# Substitutions in a minibinder against ribonuclease VapC9

The target is ribonuclease VapC9 from Archaeoglobus fulgidus: MEADRGRNNKVRCAVVDTNVLMYVYLNKADVVGQLREFGFSRFLITASVKRELEKLEMSLRGKEKVAARFALKLLEHFEVVETESEGDPSLIEAAEKYGCILITNDKELKRKAKQRGIPVGYLKEDKRVFVELLD

The starting design is a 65-residue minibinder: MSEEEEEEILEALEEKAAELMAGKLSIETLEELLDKVQASPDDEKNDIEWAVLTYVYIQLLLNQQ

Computed backbone of the complex, before any changes:
Amino acid sequence: MEADRGRNNKVRCAVVDTNVLMYVYLNKADVVGQLREFGFSRFLITASVKRELEKLEMSLRGKEKVAARFALKLLEHFEVVETESEGDPSLIEAAEKYGCILITNDKELKRKAKQRGIPVGYLKEDKRVFVELLD
Amino acid sequence: MSEEEEEEILEALEEKAAELMAGKLSIETLEELLDKVQASPDDEKNDIEWAVLTYVYIQLLLNQQ
Repeated sequence: MEADRGRNNKVRCAVVDTNVLMYVYLNKADVVGQLREFGFSRFLITASVKRELEKLEMSLRGKEKVAARFALKLLEHFEVVETESEGDPSLIEAAEKYGCILITNDKELKRKAKQRGIPVGYLKEDKRVFVELLD
Repeated sequence: MSEEEEEEILEALEEKAAELMAGKLSIETLEELLDKVQASPDDEKNDIEWAVLTYVYIQLLLNQQ
């Protein structure tokens, strides 16, 4: 018997901007572990943004290329969802549709998400997760 | 970093991750190793170790809960 099974029926989810996932490699940021400590155990990405990262990785060089490829490997463990919109708007669309927190460092995207009542989180100092809904 | 160095790093990540998965490390052991790596000075070797450990750690975390 596992008490977390009851909580999994009310499992909280996070849509994570791929730019945030790149900091896992670039700055040793344990994004997923910290989000799990806040109680988020489902992780989503949109098919649109995942495809954008795939294209970006091919054109990147150096540390950024390795970071993008590594973020793509981490995304193998994420739920990939389809959206009508593409790019950054698709992250907001998915967060709204599935009732997730949006994790992004993009100030404009955070502002737009908040205007729609979507909870937001971000990486402070490119390493520590801050969650505005739960803080 | 040259294209050859990029591919070598990516291949090393895949090989080392497969080795760690075969070793069946516990989540607790991975957390301890990650803490040690994070406390160490940053360099290319340390970055690779972080990436490999993190990949395995996240796979175990998301498959257990």

The site is largely helical. The target presents hydrophobic side chains, including Val24, Tyr25, Val32, Phe43, Val66, Phe70 and Leu74, alongside Lys28, Arg36, Lys63, Arg69, Lys73 and His77. Binder helix 3 makes most of the starting contacts, helix 1 meets the target between Arg61 and Arg69, and helix 2 and the following loop reach target Lys28. All structures and binding outcomes here are computed, not measured.

## D47K and Q59E

The D47K and Q59E variant is predicted to bind about as well as the starting design. In helix 3, Lys47 gives up the aspartate's salt bridge to target Lys28 but lies against Tyr25 and Lys28 and hydrogen-bonds to the Leu26 backbone. Binder Glu59 adds a hydrogen bond to target His77. These gains may offset the lost bridge, and neither substitution is kept.

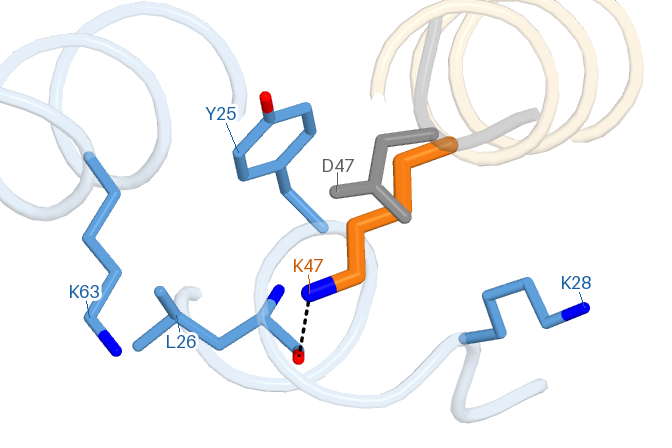
D47K with target Tyr25, Leu26 and Lys28, showing the old side chain in gray, the new in orange and target residues in blue. In every panel, a dashed line is a polar contact in that particular model; a bond that most other predictions lack is treated as absent in the text.

## I9T and D47M

Together, I9T and D47M leave the modeled interaction essentially alone. Thr9 in helix 1 touches target Val66 as isoleucine does, while binder Met47 trades the salt bridge for packing against target Lys28 and still meets Tyr25. A negative charge at 47 appears dispensable. The starting design stays.

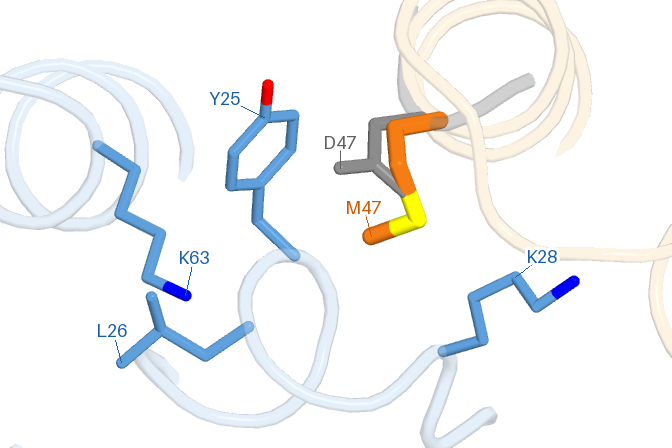
D47M beside target Tyr25 and Lys28.

## I9V and D47K

Against the target, I9V and D47K make for about the same predicted binding, and neither is adopted. The smaller binder Val9 still reaches target Val66. Binder Lys47 again contacts target Tyr25 and the Leu26 backbone, though it sits near the like charge of Lys63.

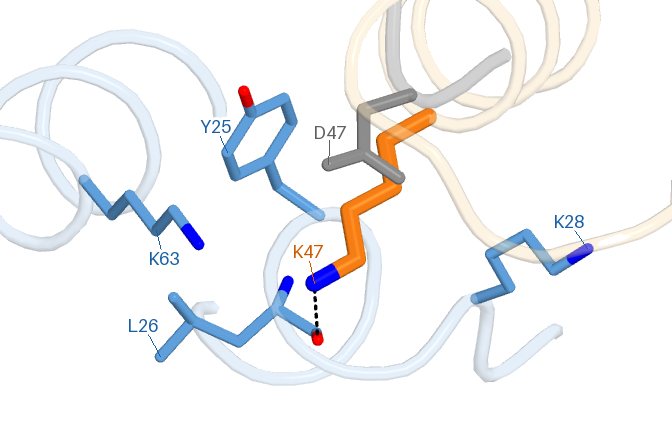
D47K with target Tyr25, Leu26 and Lys63.

## E6W and L61W

For E6W with L61W, the computed effect on binding is strongly unfavorable. Originally, Glu6 in helix 1 forms a salt bridge with target Arg61, and Leu61 in helix 3 rests against target Arg36. The variant cannot be placed reliably, so crowding by either tryptophan is only a possibility.

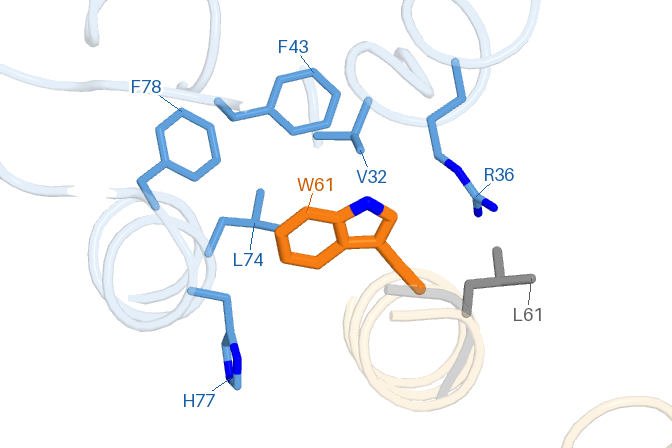
L61W near target Val32, Arg36 and Phe43, with the old binder overlaid on the new pose.

## D42N and D47K

With D42N and D47K, predicted binding holds steady. Both binder salt bridges to target Lys28 disappear, although Asn42 in the loop still touches that lysine and binder Lys47 stays on target Tyr25. Packing and backbone hydrogen bonds seem to serve Lys28 about equally well. The starting design remains the best so far.

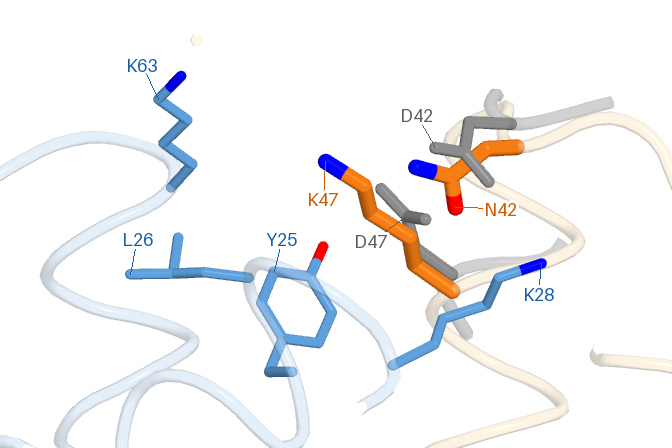
D42N and D47K around target Tyr25 and Lys28.

## E6K and W50D

For the E6K and W50D variant, the result is a large predicted loss, with no dependable pose. Trp50 in helix 3 normally covers target Lys28, Ala29 and Asp30 and hydrogen-bonds to the Val24 backbone. Aspartate removes that broad ring, while binder Lys6 brings positive charge to a position facing target Arg61 and Lys65. Either could be responsible.

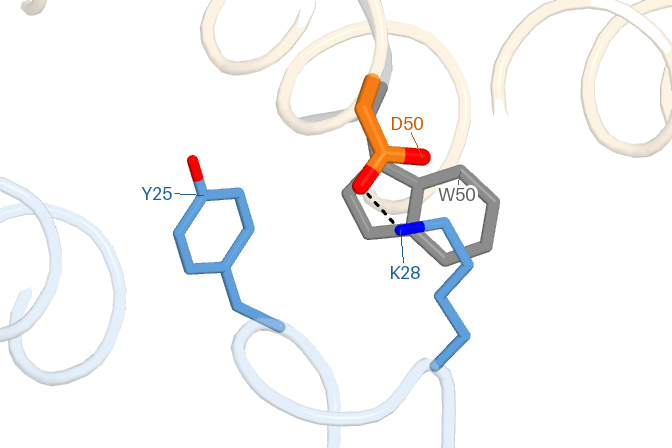
W50D with target Tyr25 and Lys28, the old binder overlaid on the new pose.

## E3Q and Q38E

The pair E3Q and Q38E weakens the modeled interaction. Binder position 3 loses a marginal contact with target Arg61. In helix 2, Glu38 exchanges a hydrogen bond to the target's Lys28 backbone for a salt bridge with Lys127, and binder Thr54 loses target Phe70. The new bridge apparently does not cover these losses.

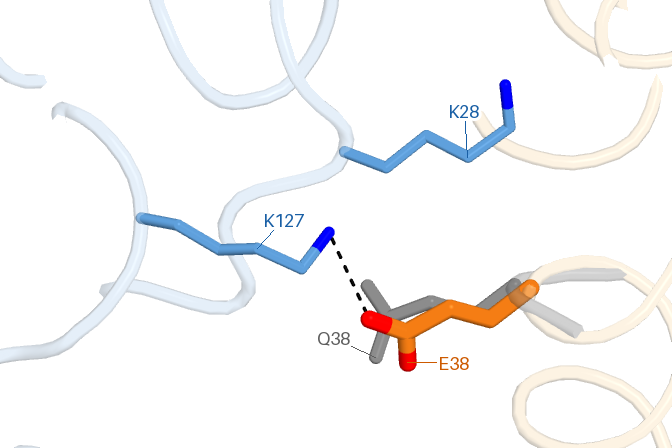
Q38E with target Lys28 and Lys127.

## Y55D and L61D

Y55D and L61D make for a far worse predicted binder, whose placement is uncertain. Tyr55 in helix 3 ordinarily lies against target Phe70, Lys73 and His77 and hydrogen-bonds to Glu76. Short, charged aspartates probably replace neither that ring nor binder Leu61's packing on target Arg36.

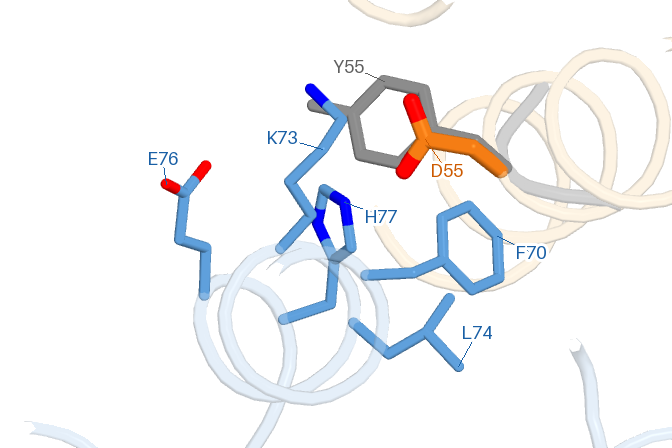
Y55D with target Phe70, Lys73, Glu76 and His77.

## Q38W and L62E

The expected effect of Q38W and L62E on binding is very unfavorable, and no reliable complex emerges. Leu62 in helix 3 normally sits against target Phe43 and His77, where a charge may be costly to bury. Tryptophan could also disrupt binder Gln38's hydrogen bond to the target's Lys28 backbone.

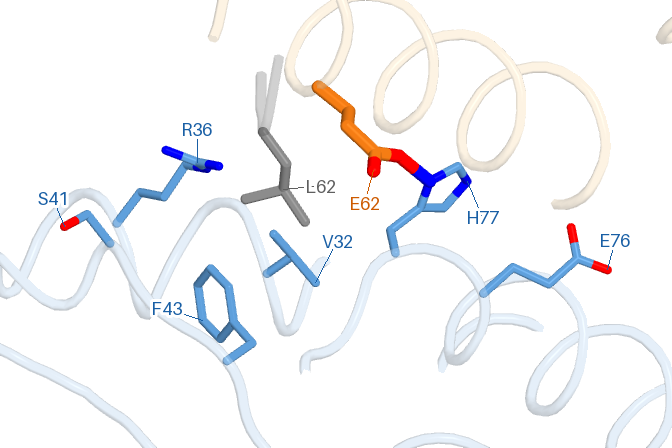
L62E near target Phe43 and His77.

## I9R and D42Q

With I9R and D42Q, predicted binding deteriorates. Binder Arg9 loses the isoleucine's contact with target Val66, whereas binder Gln42 replaces the salt bridge to target Lys28 with a hydrogen bond and packing. Since threonine and valine preserve the Val66 contact in tolerated variants, arginine is the likelier cause.

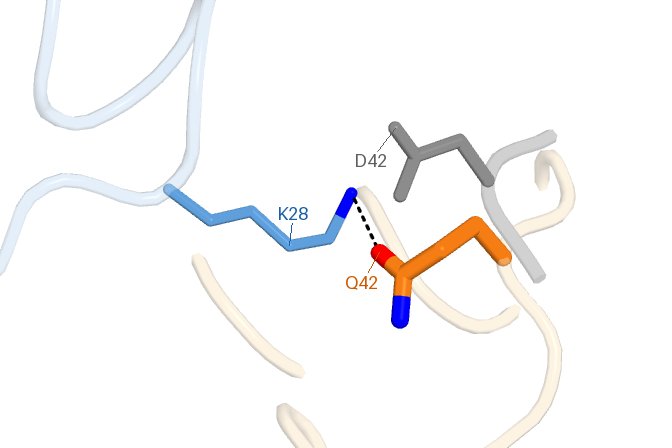
D42Q beside target Lys28.

## W50Y and T54I

The W50Y and T54I variant gives a predicted gain over the starting design. Binder Tyr50 contacts target Val24 and Lys28, its hydrogen bond moving to the Lys28 backbone. One helical turn along, Ile54 keeps threonine's contacts with target Val24 and Phe70 and adds Asp30. A larger, nonpolar side chain plausibly suits that valine and phenylalanine, although the substitutions are not separated here. Both carry forward.

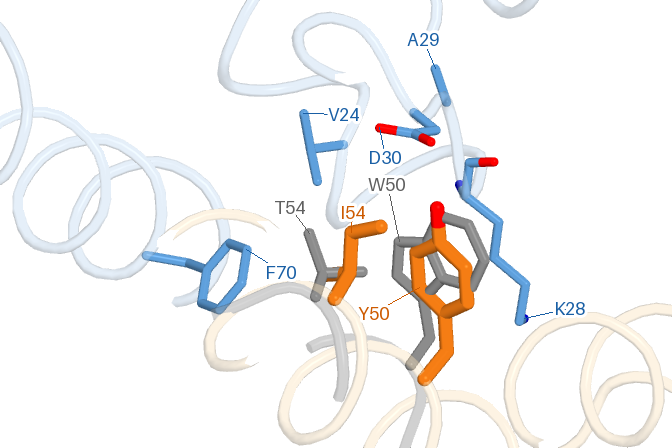
W50Y and T54I with target Val24, Lys28, Asp30 and Phe70.

## D42T and Y50W

Combining D42T and Y50W slightly strengthens the modeled interaction. Binder Thr42 only grazes target Lys28, losing the salt bridge, while the restored Trp50 regains target Asp30 and the hydrogen bond to the Val24 backbone. Both are kept. The best design so far now differs from the start only by D42T and T54I, suggesting that the previous gain owes more to Ile54 than to Tyr50.

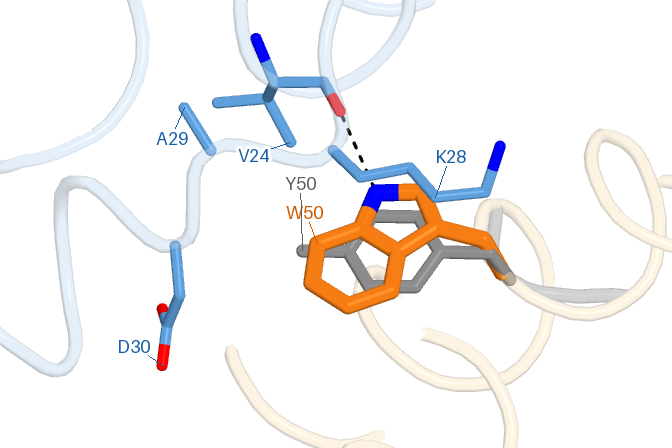
Y50W with target Val24, Lys28 and Asp30.

## T42D and I58V

T42D and I58V make for a binder of essentially unchanged predicted strength, and neither is retained. Binder Asp42 recovers its salt bridge to target Lys28, which again seems to matter little. Val58 in helix 3 reaches target Val32 and Leu74 just as isoleucine does.

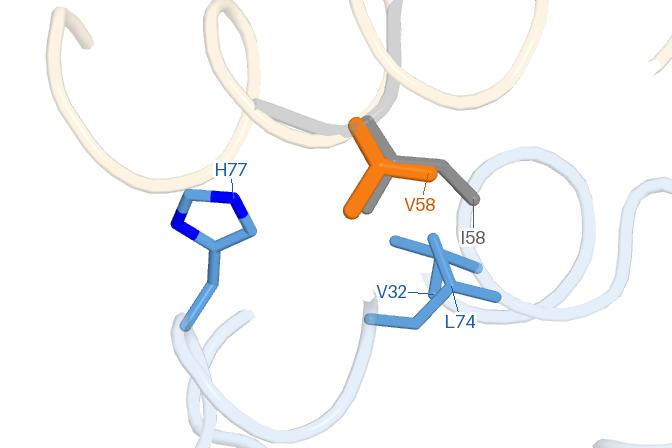
I58V beside target Val32 and Leu74.

## M1S and E6F

For M1S with E6F, the computed effect on binding is strongly favorable. Binder Ser1 loses methionine's contact with target Gly62. Position 6 leaves target Arg61, Gly62 and Lys65 and, as phenylalanine, settles against Arg69 and Phe70. Helix 1 appears to shift, with binder Ser2 now meeting target Gly62 and Lys65 and binder Glu5 hydrogen-bonding to target Tyr25. An aromatic ring can pack well against both arginine and another ring, which may explain the gain. Both substitutions carry forward.

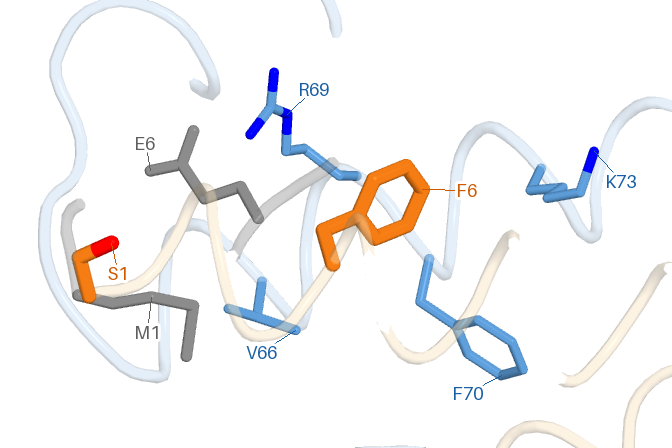
E6F and M1S with target Val66, Arg69 and Phe70, the old binder overlaid on the new pose.

## T42S and Q59S

With T42S and Q59S, predicted binding stays level with the best design so far. Binder Ser42 gains a hydrogen bond to target Lys28, and binder Ser59 swaps packing on target His77 for a hydrogen bond. Both positions seem to accept several polar residues. Neither serine is kept.

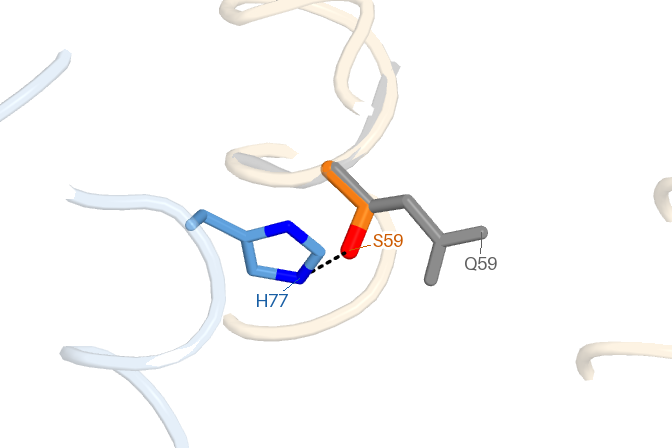
Q59S beside target His77.

## F6E and S40G

The F6E and S40G variant shows a large predicted loss relative to the best design so far. Binder Glu6 leaves target Arg69 and Phe70 for the area around Arg61 and Gly62, and the recent contacts of binder Ser2 and Glu5 disappear. Loop position 40 has no steady target contact before or after. With Ser1 still present, this points to Phe6 as the source of the earlier gain, though glycine might also loosen the loop.

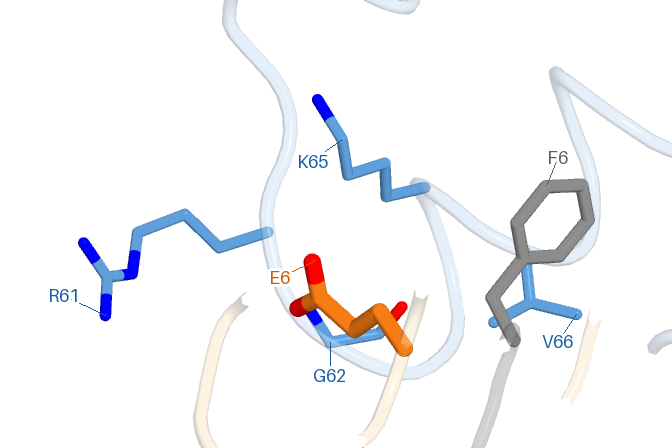
F6E with target Arg61, Gly62, Lys65 and Val66, the old binder overlaid on the new pose.

## D47Y and L61Y

Together, D47Y and L61Y greatly weaken the predicted interaction, leaving no trustworthy pose. They replace binder Asp47, which bridges to target Lys28 and Lys63, and binder Leu61, which rests on target Arg36. Position 47 tolerates lysine and methionine, whereas every variant lacking Leu61 fares far worse. That casts suspicion on L61Y, but Leu61 is never changed alone, and a ring at 47 may also fit poorly.

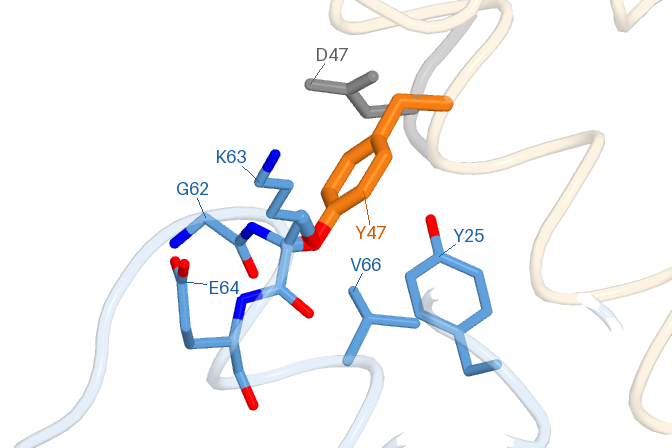
D47Y near target Tyr25, Lys63 and Val66, the old binder overlaid on the new pose.

## The resulting design and the target's preferences

The best design overall carries M1S, E6F, D42T and T54I, and is predicted to bind far better than the start, with a confidently modeled interface: SSEEEFEEILEALEEKAAELMAGKLSIETLEELLDKVQASPTDEKNDIEWAVLIYVYIQLLLNQQ

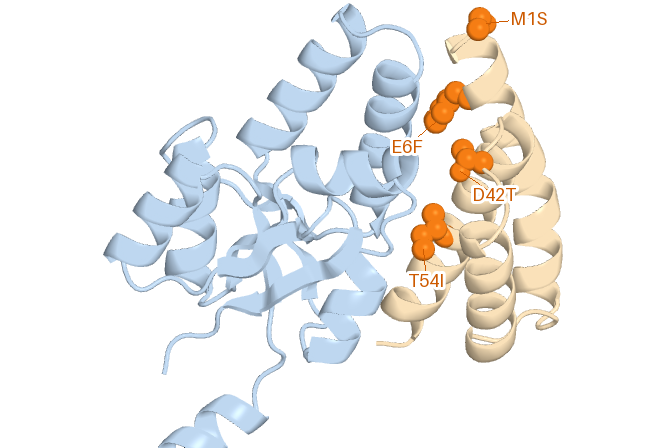
The final complex, with the target pale blue, the binder pale orange and side chains that differ from the start as orange spheres.

The predictions favor nonpolar coverage of target Phe70 and its neighbors from two helices. On binder helix 1, that means phenylalanine at 6 and a compact branched residue at 9. On helix 3, it means an aromatic hydrogen-bond donor at 50, isoleucine at 54 against target Val24 and Phe70, tyrosine at 55, isoleucine or valine at 58, and leucines at 61 and 62. Glutamine at 38 is also worth retaining. Binder positions 42, 47 and 59 are more permissive, and salt bridges to target Lys28 appear optional.

Although the site is rich in basic residues, the predictions disfavor acidic side chains at binder positions 6, 38, 50, 55, 61 and 62. They also argue against lysine at 6, arginine at 9 and large rings at 38 or 61, and leave tryptophan at 6 and tyrosine at 47 in doubt. Each of these cautions is inferred from paired substitutions.